# A helical minibinder against a CopC domain-containing protein

The target, a CopC domain-containing protein from Pseudomonadota: MKILHILAAAPVFLMSALPASAHTMIASSNIEEGAELAAAPEAFEFSFGKEVGLASLELETSEGEAIDLSFKRPQQMNEQFSVPLPALDTGSYVLKWRAVAKDGHVMQGEIDFTIAG

The starting design, an 80-residue minibinder: DVLKAVIAFEKFMIKLQEDFKSGMYKFSYKYLLENSEDLDKATKEFYKINEKIYADFYRLQLRLQADFFRFLLRLIRASQ

The site had two parts. On the target's folded domain, strands presented a mostly nonpolar patch of G53, A55, V100 and V106, bordered by R73, R98 and the accessible backbone of D103 and G104. The target's N-terminal helix offered a second hydrophobic surface, including I6, F13 and L14. The binder's two helices spanned both.

Every structure and outcome here was computed, so statements about binding are inferences from a model and not measurements. Each design was made from the best design so far and compared with it.

## The strand patch and its charged border

The first edit was Y29M, in binder helix 1. The tyrosine had rested against target G53, A55 and V100 and made hydrogen bonds to the backbone of target L54 and P74. By the model, the new design was more likely to bind, and it became the best design so far. Methionine covered the same nonpolar residues without those hydrogen bonds, suggesting that a flexible side chain fitted this patch better than a rigid ring.

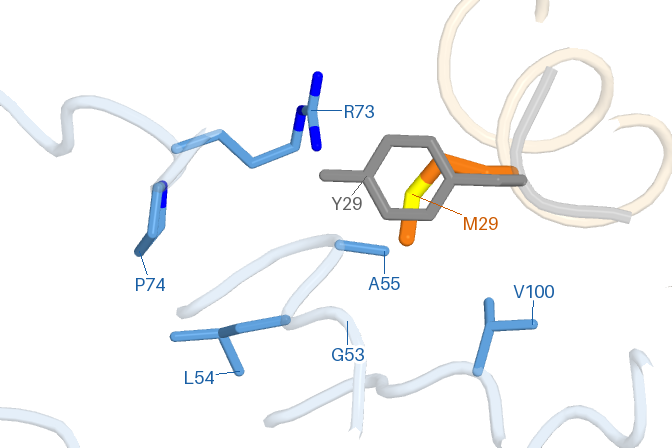
Y29M beside target G53, L54, A55, R73, P74 and V100, with the old side chain gray, the new one orange and the target's residues blue. These views use one predicted model apiece and draw its polar contacts as dashes; only those that persist from model to model count as bonds in the text.

E10A+L39E altered both helices, where E10 had leaned on target F13 and L39 on target R98. This design was less likely to bind in the model and was set aside. A10 still met F13, while E39 formed a salt bridge with R98 but lay close to target E58. Among other shifts, binder D40 lost its own bridge to R98. Charge repulsion and competition for the arginine are plausible causes, although the two edits were not separated.

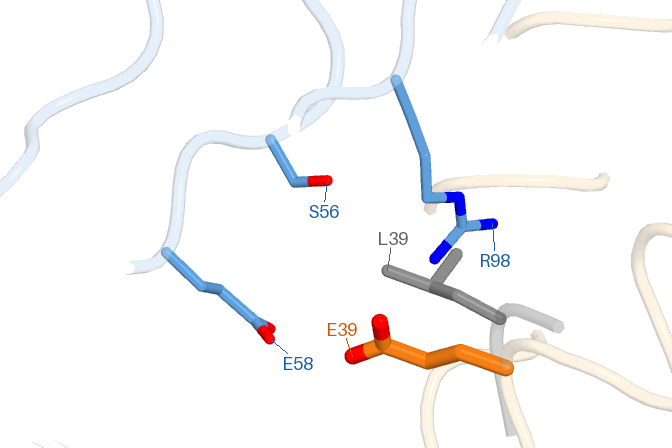
L39E with target S56, E58 and R98.

## Around target F13 and R98

I14W enlarged a helix 1 residue that had no consistent contact with the target. The predicted likelihood of binding stayed about the same, and the edit was not kept. Tryptophan found no lasting partner either, so its extra surface apparently went unused.

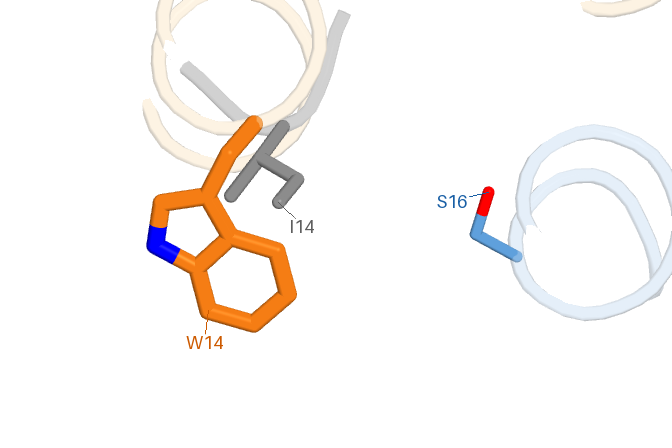
I14W with target S16.

In F9E+D40L, the replaced phenylalanine had lain against target F13, and the aspartate had formed a salt bridge with target R98. The model made this design far less likely to bind, and it was dropped. It could not be placed reliably on the target, leaving no new contacts to interpret. Putting a charge beside an aromatic ring could have been costly, as could removing the arginine's acidic partner, but neither edit can be blamed alone.

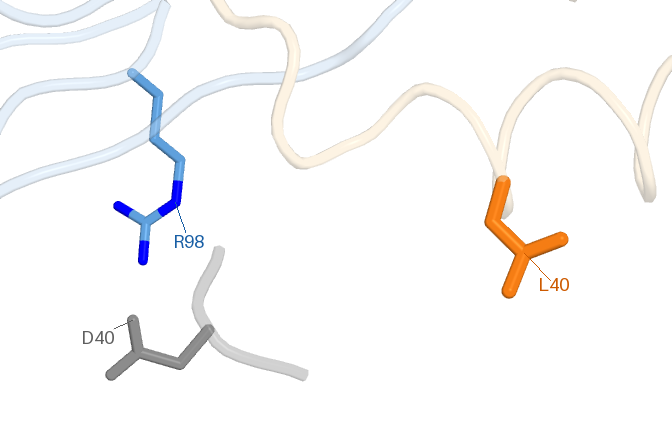
D40L with target R98, the variant laid onto the earlier design's pose.

## The edge at G104 and V106, and the R73 loop

S28N changed a helix 1 serine that touched target V100 and G104 and hydrogen-bonded to the G104 backbone. Binding was predicted to be more likely, making this the best design so far. Asparagine kept the hydrogen bond and the V100 contact while reaching target V106. Elsewhere, binder Q17 and F20 met target M15, whereas binder Y25 lost target K102 and binder T43 lost its hydrogen bond to target R98. The gain may have come from the longer side chain or from this wider adjustment.

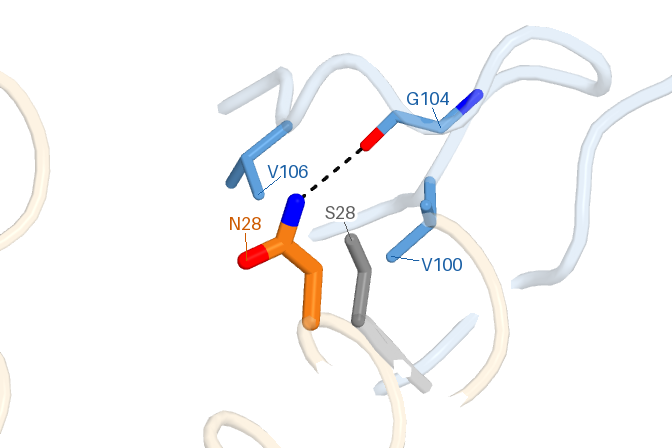
S28N with target V100, G104 and V106.

N28S+F46L reversed that edit and also replaced a helix 2 phenylalanine; both outgoing residues had touched target V106. The result was more likely to bind, by the model, and was carried forward. S28 resumed its former contacts, the surrounding shifts largely reversed, and L46 stayed against V106. This design differed from the Y29M design only by F46L, so the advantage over that design belonged to leucine, which perhaps fitted the valine more comfortably than a ring did. Asparagine at 28 was never tried alongside it.

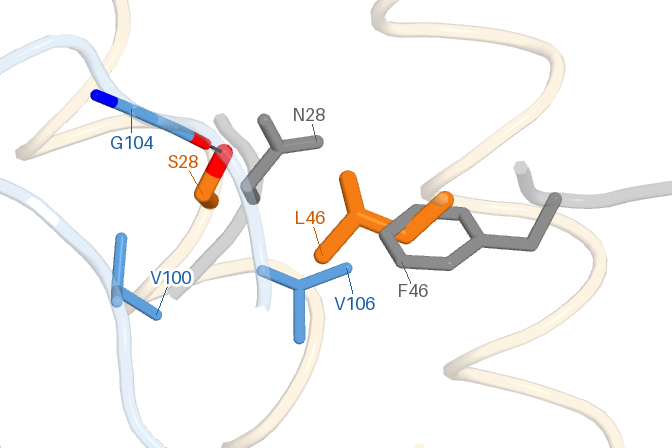
N28S+F46L with target V100, G104 and V106.

L33E+Y47R replaced a helix 1 leucine that grazed target R73 and a helix 2 tyrosine that only brushed target V106. The model judged the design more likely to bind, and it became the best design so far. E33 lay along R73 and formed a salt bridge with it, while R47 hydrogen-bonded to the V106 backbone. Turning marginal contacts into matched polar ones probably helped, though each edit's share is unknown.

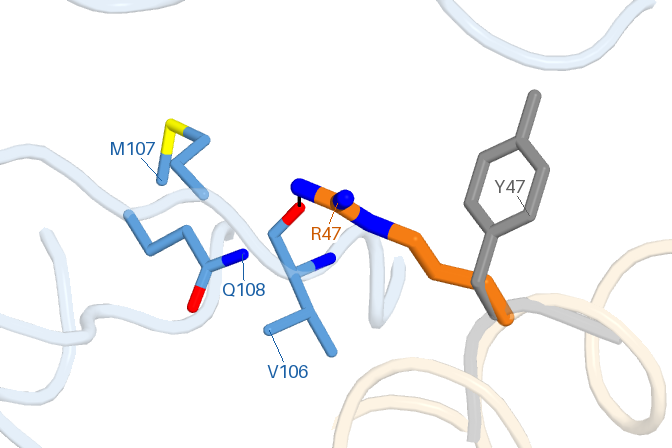
Y47R with target V106, M107 and Q108.

M24N shortened a helix 1 methionine that had made only glancing contact with target D103 and G104. This design was computed to be far less likely to bind, so methionine stayed. The model found no dependable arrangement for the complex, and the old contacts do not explain so large a loss. Asparagine is polar and a poorer helix former, and it may have disturbed the segment carrying binder Y25, S28 and M29.

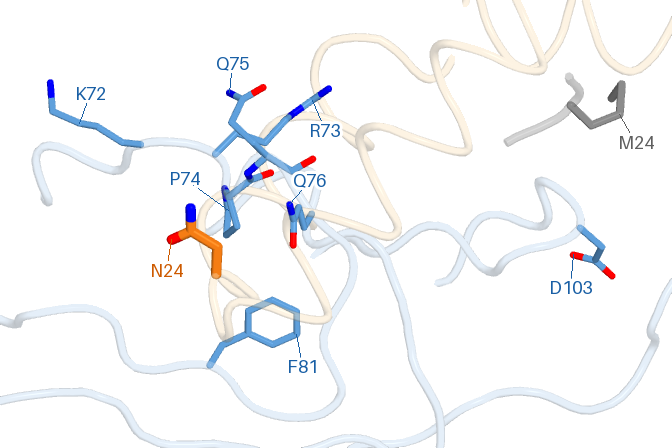
M24N with target K72, R73, P74, Q75, Q76, F81 and D103, the variant laid onto the earlier design's pose.

## The target's N-terminal helix

L3Q put a polar residue near the start of binder helix 1, where leucine had no regular target partner. The modelled chance of binding was essentially unchanged, and the edit was left behind. Glutamine skimmed target H5, and binder F9 came against target F13, apparently to little effect.

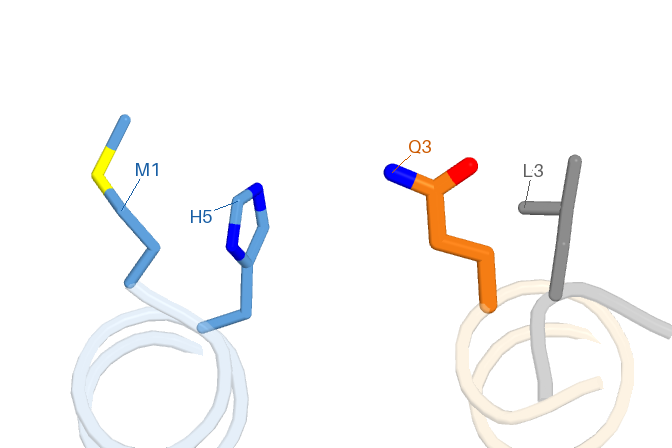
L3Q with target M1 and H5.

F69I removed a helix 2 ring that had rested on target L7. By the model, the design was about as likely to bind as before, and F69 was retained. Isoleucine made no persistent target contact, while binder Y54 gained one with target H105. Either the L7 contact mattered little or the distant gain offset its loss.

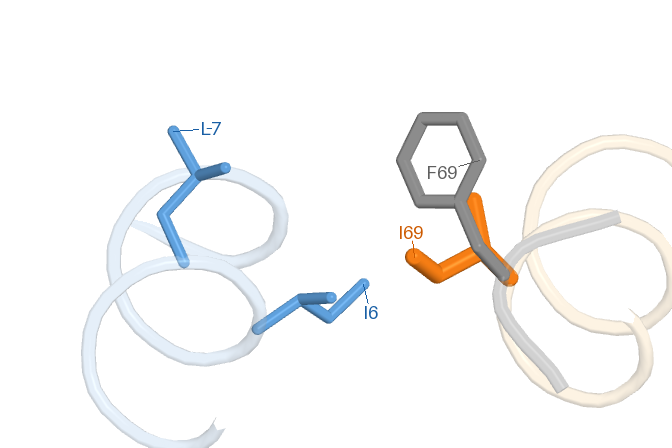
F69I with target I6 and L7.

E10R reversed the charge of a helix 1 residue that by then only grazed target A9. Binding became neither more nor less likely in the model, and the edit was not adopted. Arginine had no stable target contact, suggesting that charge mattered little here. That fits L39E having been the costly part of E10A+L39E, without proving it.

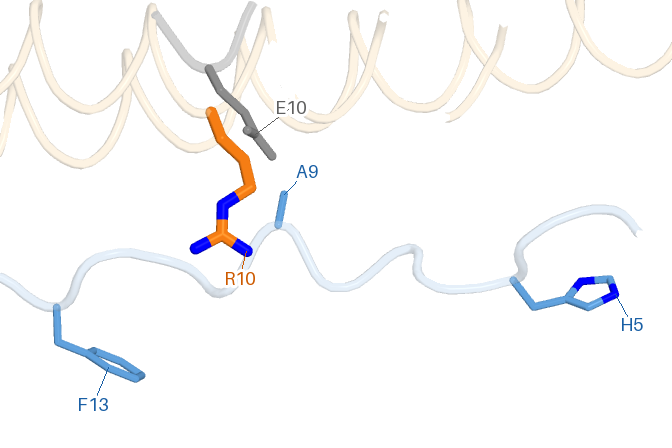
E10R with target H5, A9 and F13.

L3A trimmed binder L3, which lacked any sustained contact with the target. The predicted likelihood of binding held level, and leucine stayed. Alanine also remained out of contact. Together with L3Q, this suggested a tolerant position outside the working interface.

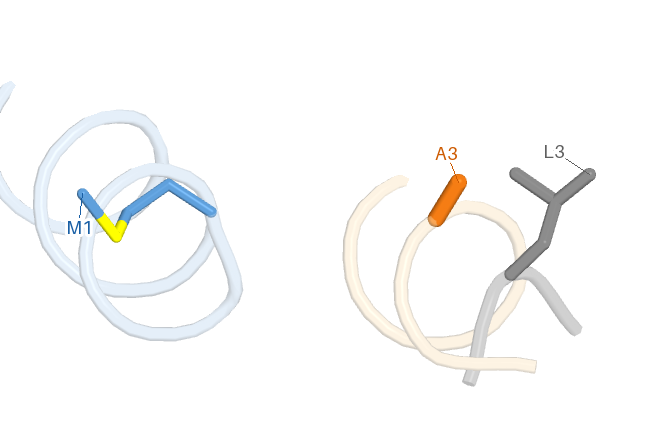
L3A with target M1.

## The loops at R73 and D103

K30R exchanged one basic residue for another in helix 1, where lysine just reached target R73. The model rated the design about equally likely to bind, and it was not carried forward. Arginine made the same faint contact, as might be expected when the charge is preserved.

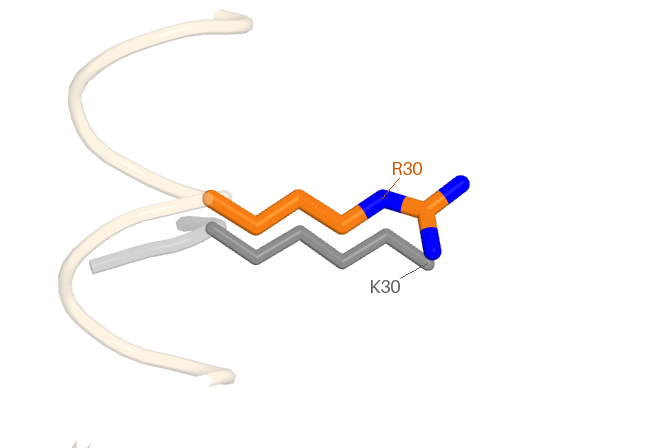
K30R, with no target residue close enough to be drawn.

Q17E+K21R changed two helix 1 residues: Q17 had hydrogen-bonded to target S16, and K21 had lain against target D103. There was no appreciable change in the computed likelihood of binding, and neither edit was kept. E17 lost the hydrogen bond, while R21 remained against D103. The S16 bond was probably a minor contribution, unless the arginine compensated for it.

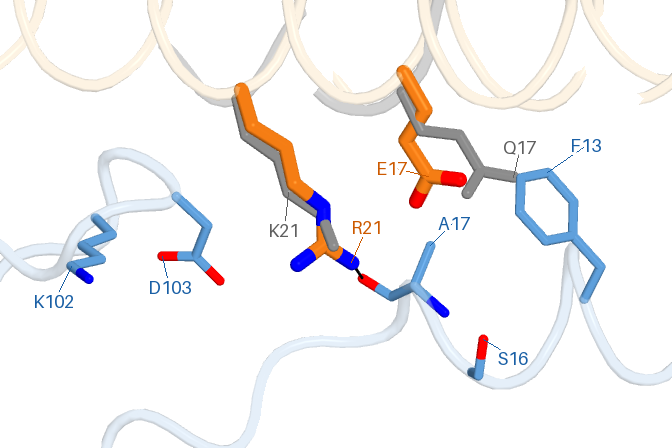
Q17E+K21R with target F13, S16, A17, K102 and D103.

## The surfaces facing binder helix 2

Q65F placed an aromatic ring in helix 2, where glutamine had touched target F13. The design was about as likely to bind, by the model, and Q65 stayed. Phenylalanine settled against target A10 and L14, while binder I14 met F13. The ring suited these nonpolar neighbors chemically, but it seems to have rearranged the packing without improving it.

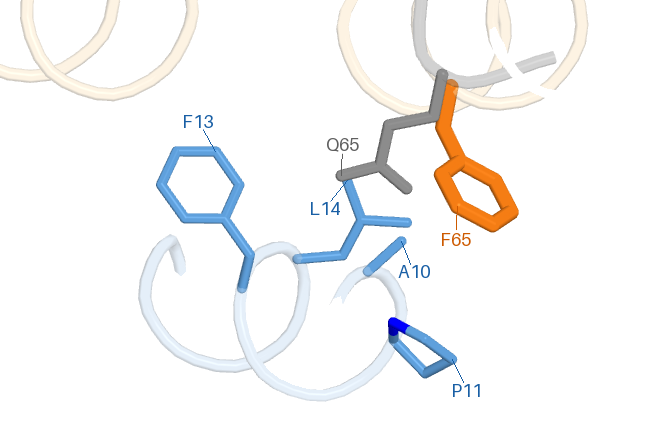
Q65F with target A10, P11, F13 and L14.

L3M+R47W replaced L3, which had no settled target contact, and R47, which hydrogen-bonded to the backbone of target V106. The modelled prospect of binding remained much the same, so the best design so far stood. M3 found no partner, whereas W47 preserved the hydrogen bond and also lay against target Q108. Arginine and tryptophan can both donate hydrogen bonds, suggesting that positive charge was not essential at 47.

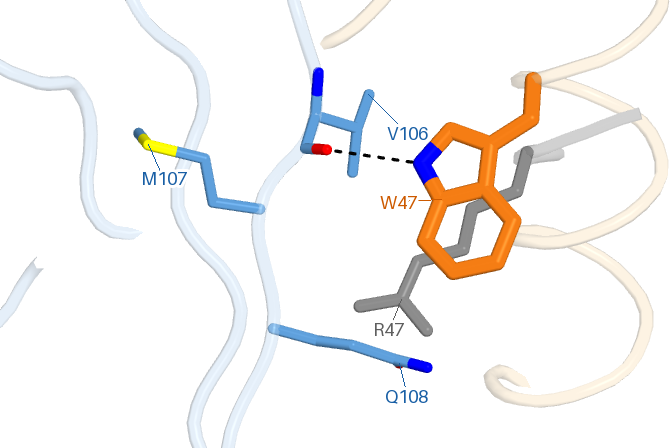
R47W with target V106, M107 and Q108.

K21Q+Q65Y altered the lysine resting on target D103 and the glutamine resting on target F13. Binding was predicted to be about equally likely, and the pair was not retained. Q21 maintained the D103 contact without a charge, while Y65 only brushed target L14. As with the earlier substitutions at these positions, neither appeared to demand one particular chemistry.

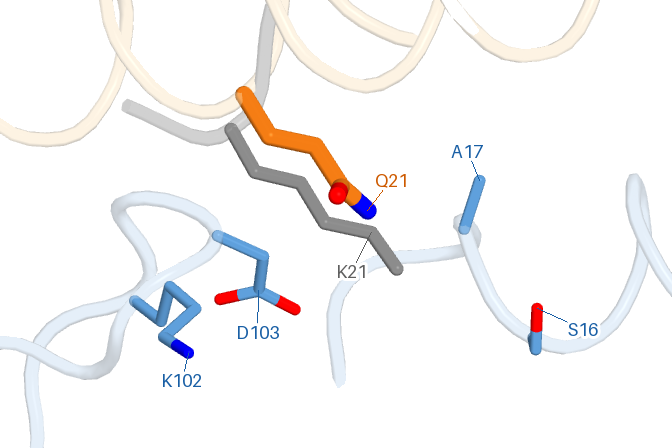
K21Q with target S16, A17, K102 and D103.

## The whole interface

The best design overall carried Y29M+L33E+F46L+Y47R and was, by the model, far more likely to bind than the starting design. Its interface was predicted with confidence.

Its sequence: DVLKAVIAFEKFMIKLQEDFKSGMYKFSMKYLEENSEDLDKATKELRKINEKIYADFYRLQLRLQADFFRFLLRLIRASQ

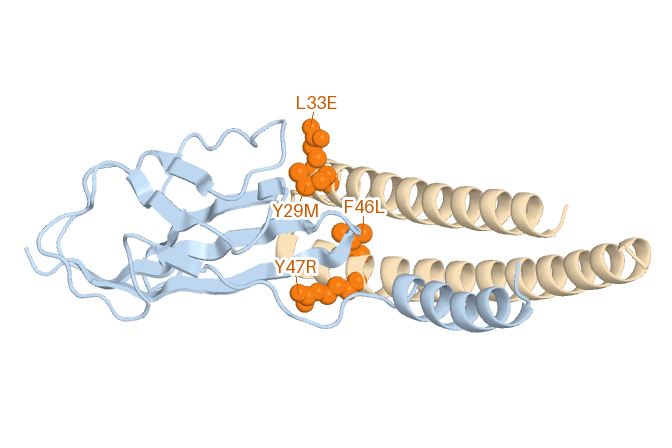
The whole final complex, with the target pale blue, the binder pale orange and the side chains changed by Y29M+L33E+F46L+Y47R as orange spheres.

The predictions favored a binder that covered the target's strand patch with nonpolar side chains: methionine at 29 against target G53, A55 and V100, and leucine at 46 against target V106, each preferred to the aromatic residue it replaced. Binder Y25 and L32 completed this cover, though neither was varied.

Around the patch, the favored design paired acidic residues at 33 and 40 with target R73 and R98. It also hydrogen-bonded to the backbone of target D103, G104 and V106 through a small polar residue at 28, a donor such as arginine or tryptophan at 47, and the unvaried N50 and Y54. Binder M13, F69, L72 and I76 gave the target's N-terminal helix a hydrophobic partner, but single edits in that region made little predicted difference.

The predictions argued against replacing binder M24 with asparagine, despite its slight contact with the target. On the less direct evidence of paired edits, they also discouraged an acid at 39 beside target E58, and a charge at 9 combined with loss of the acid at 40.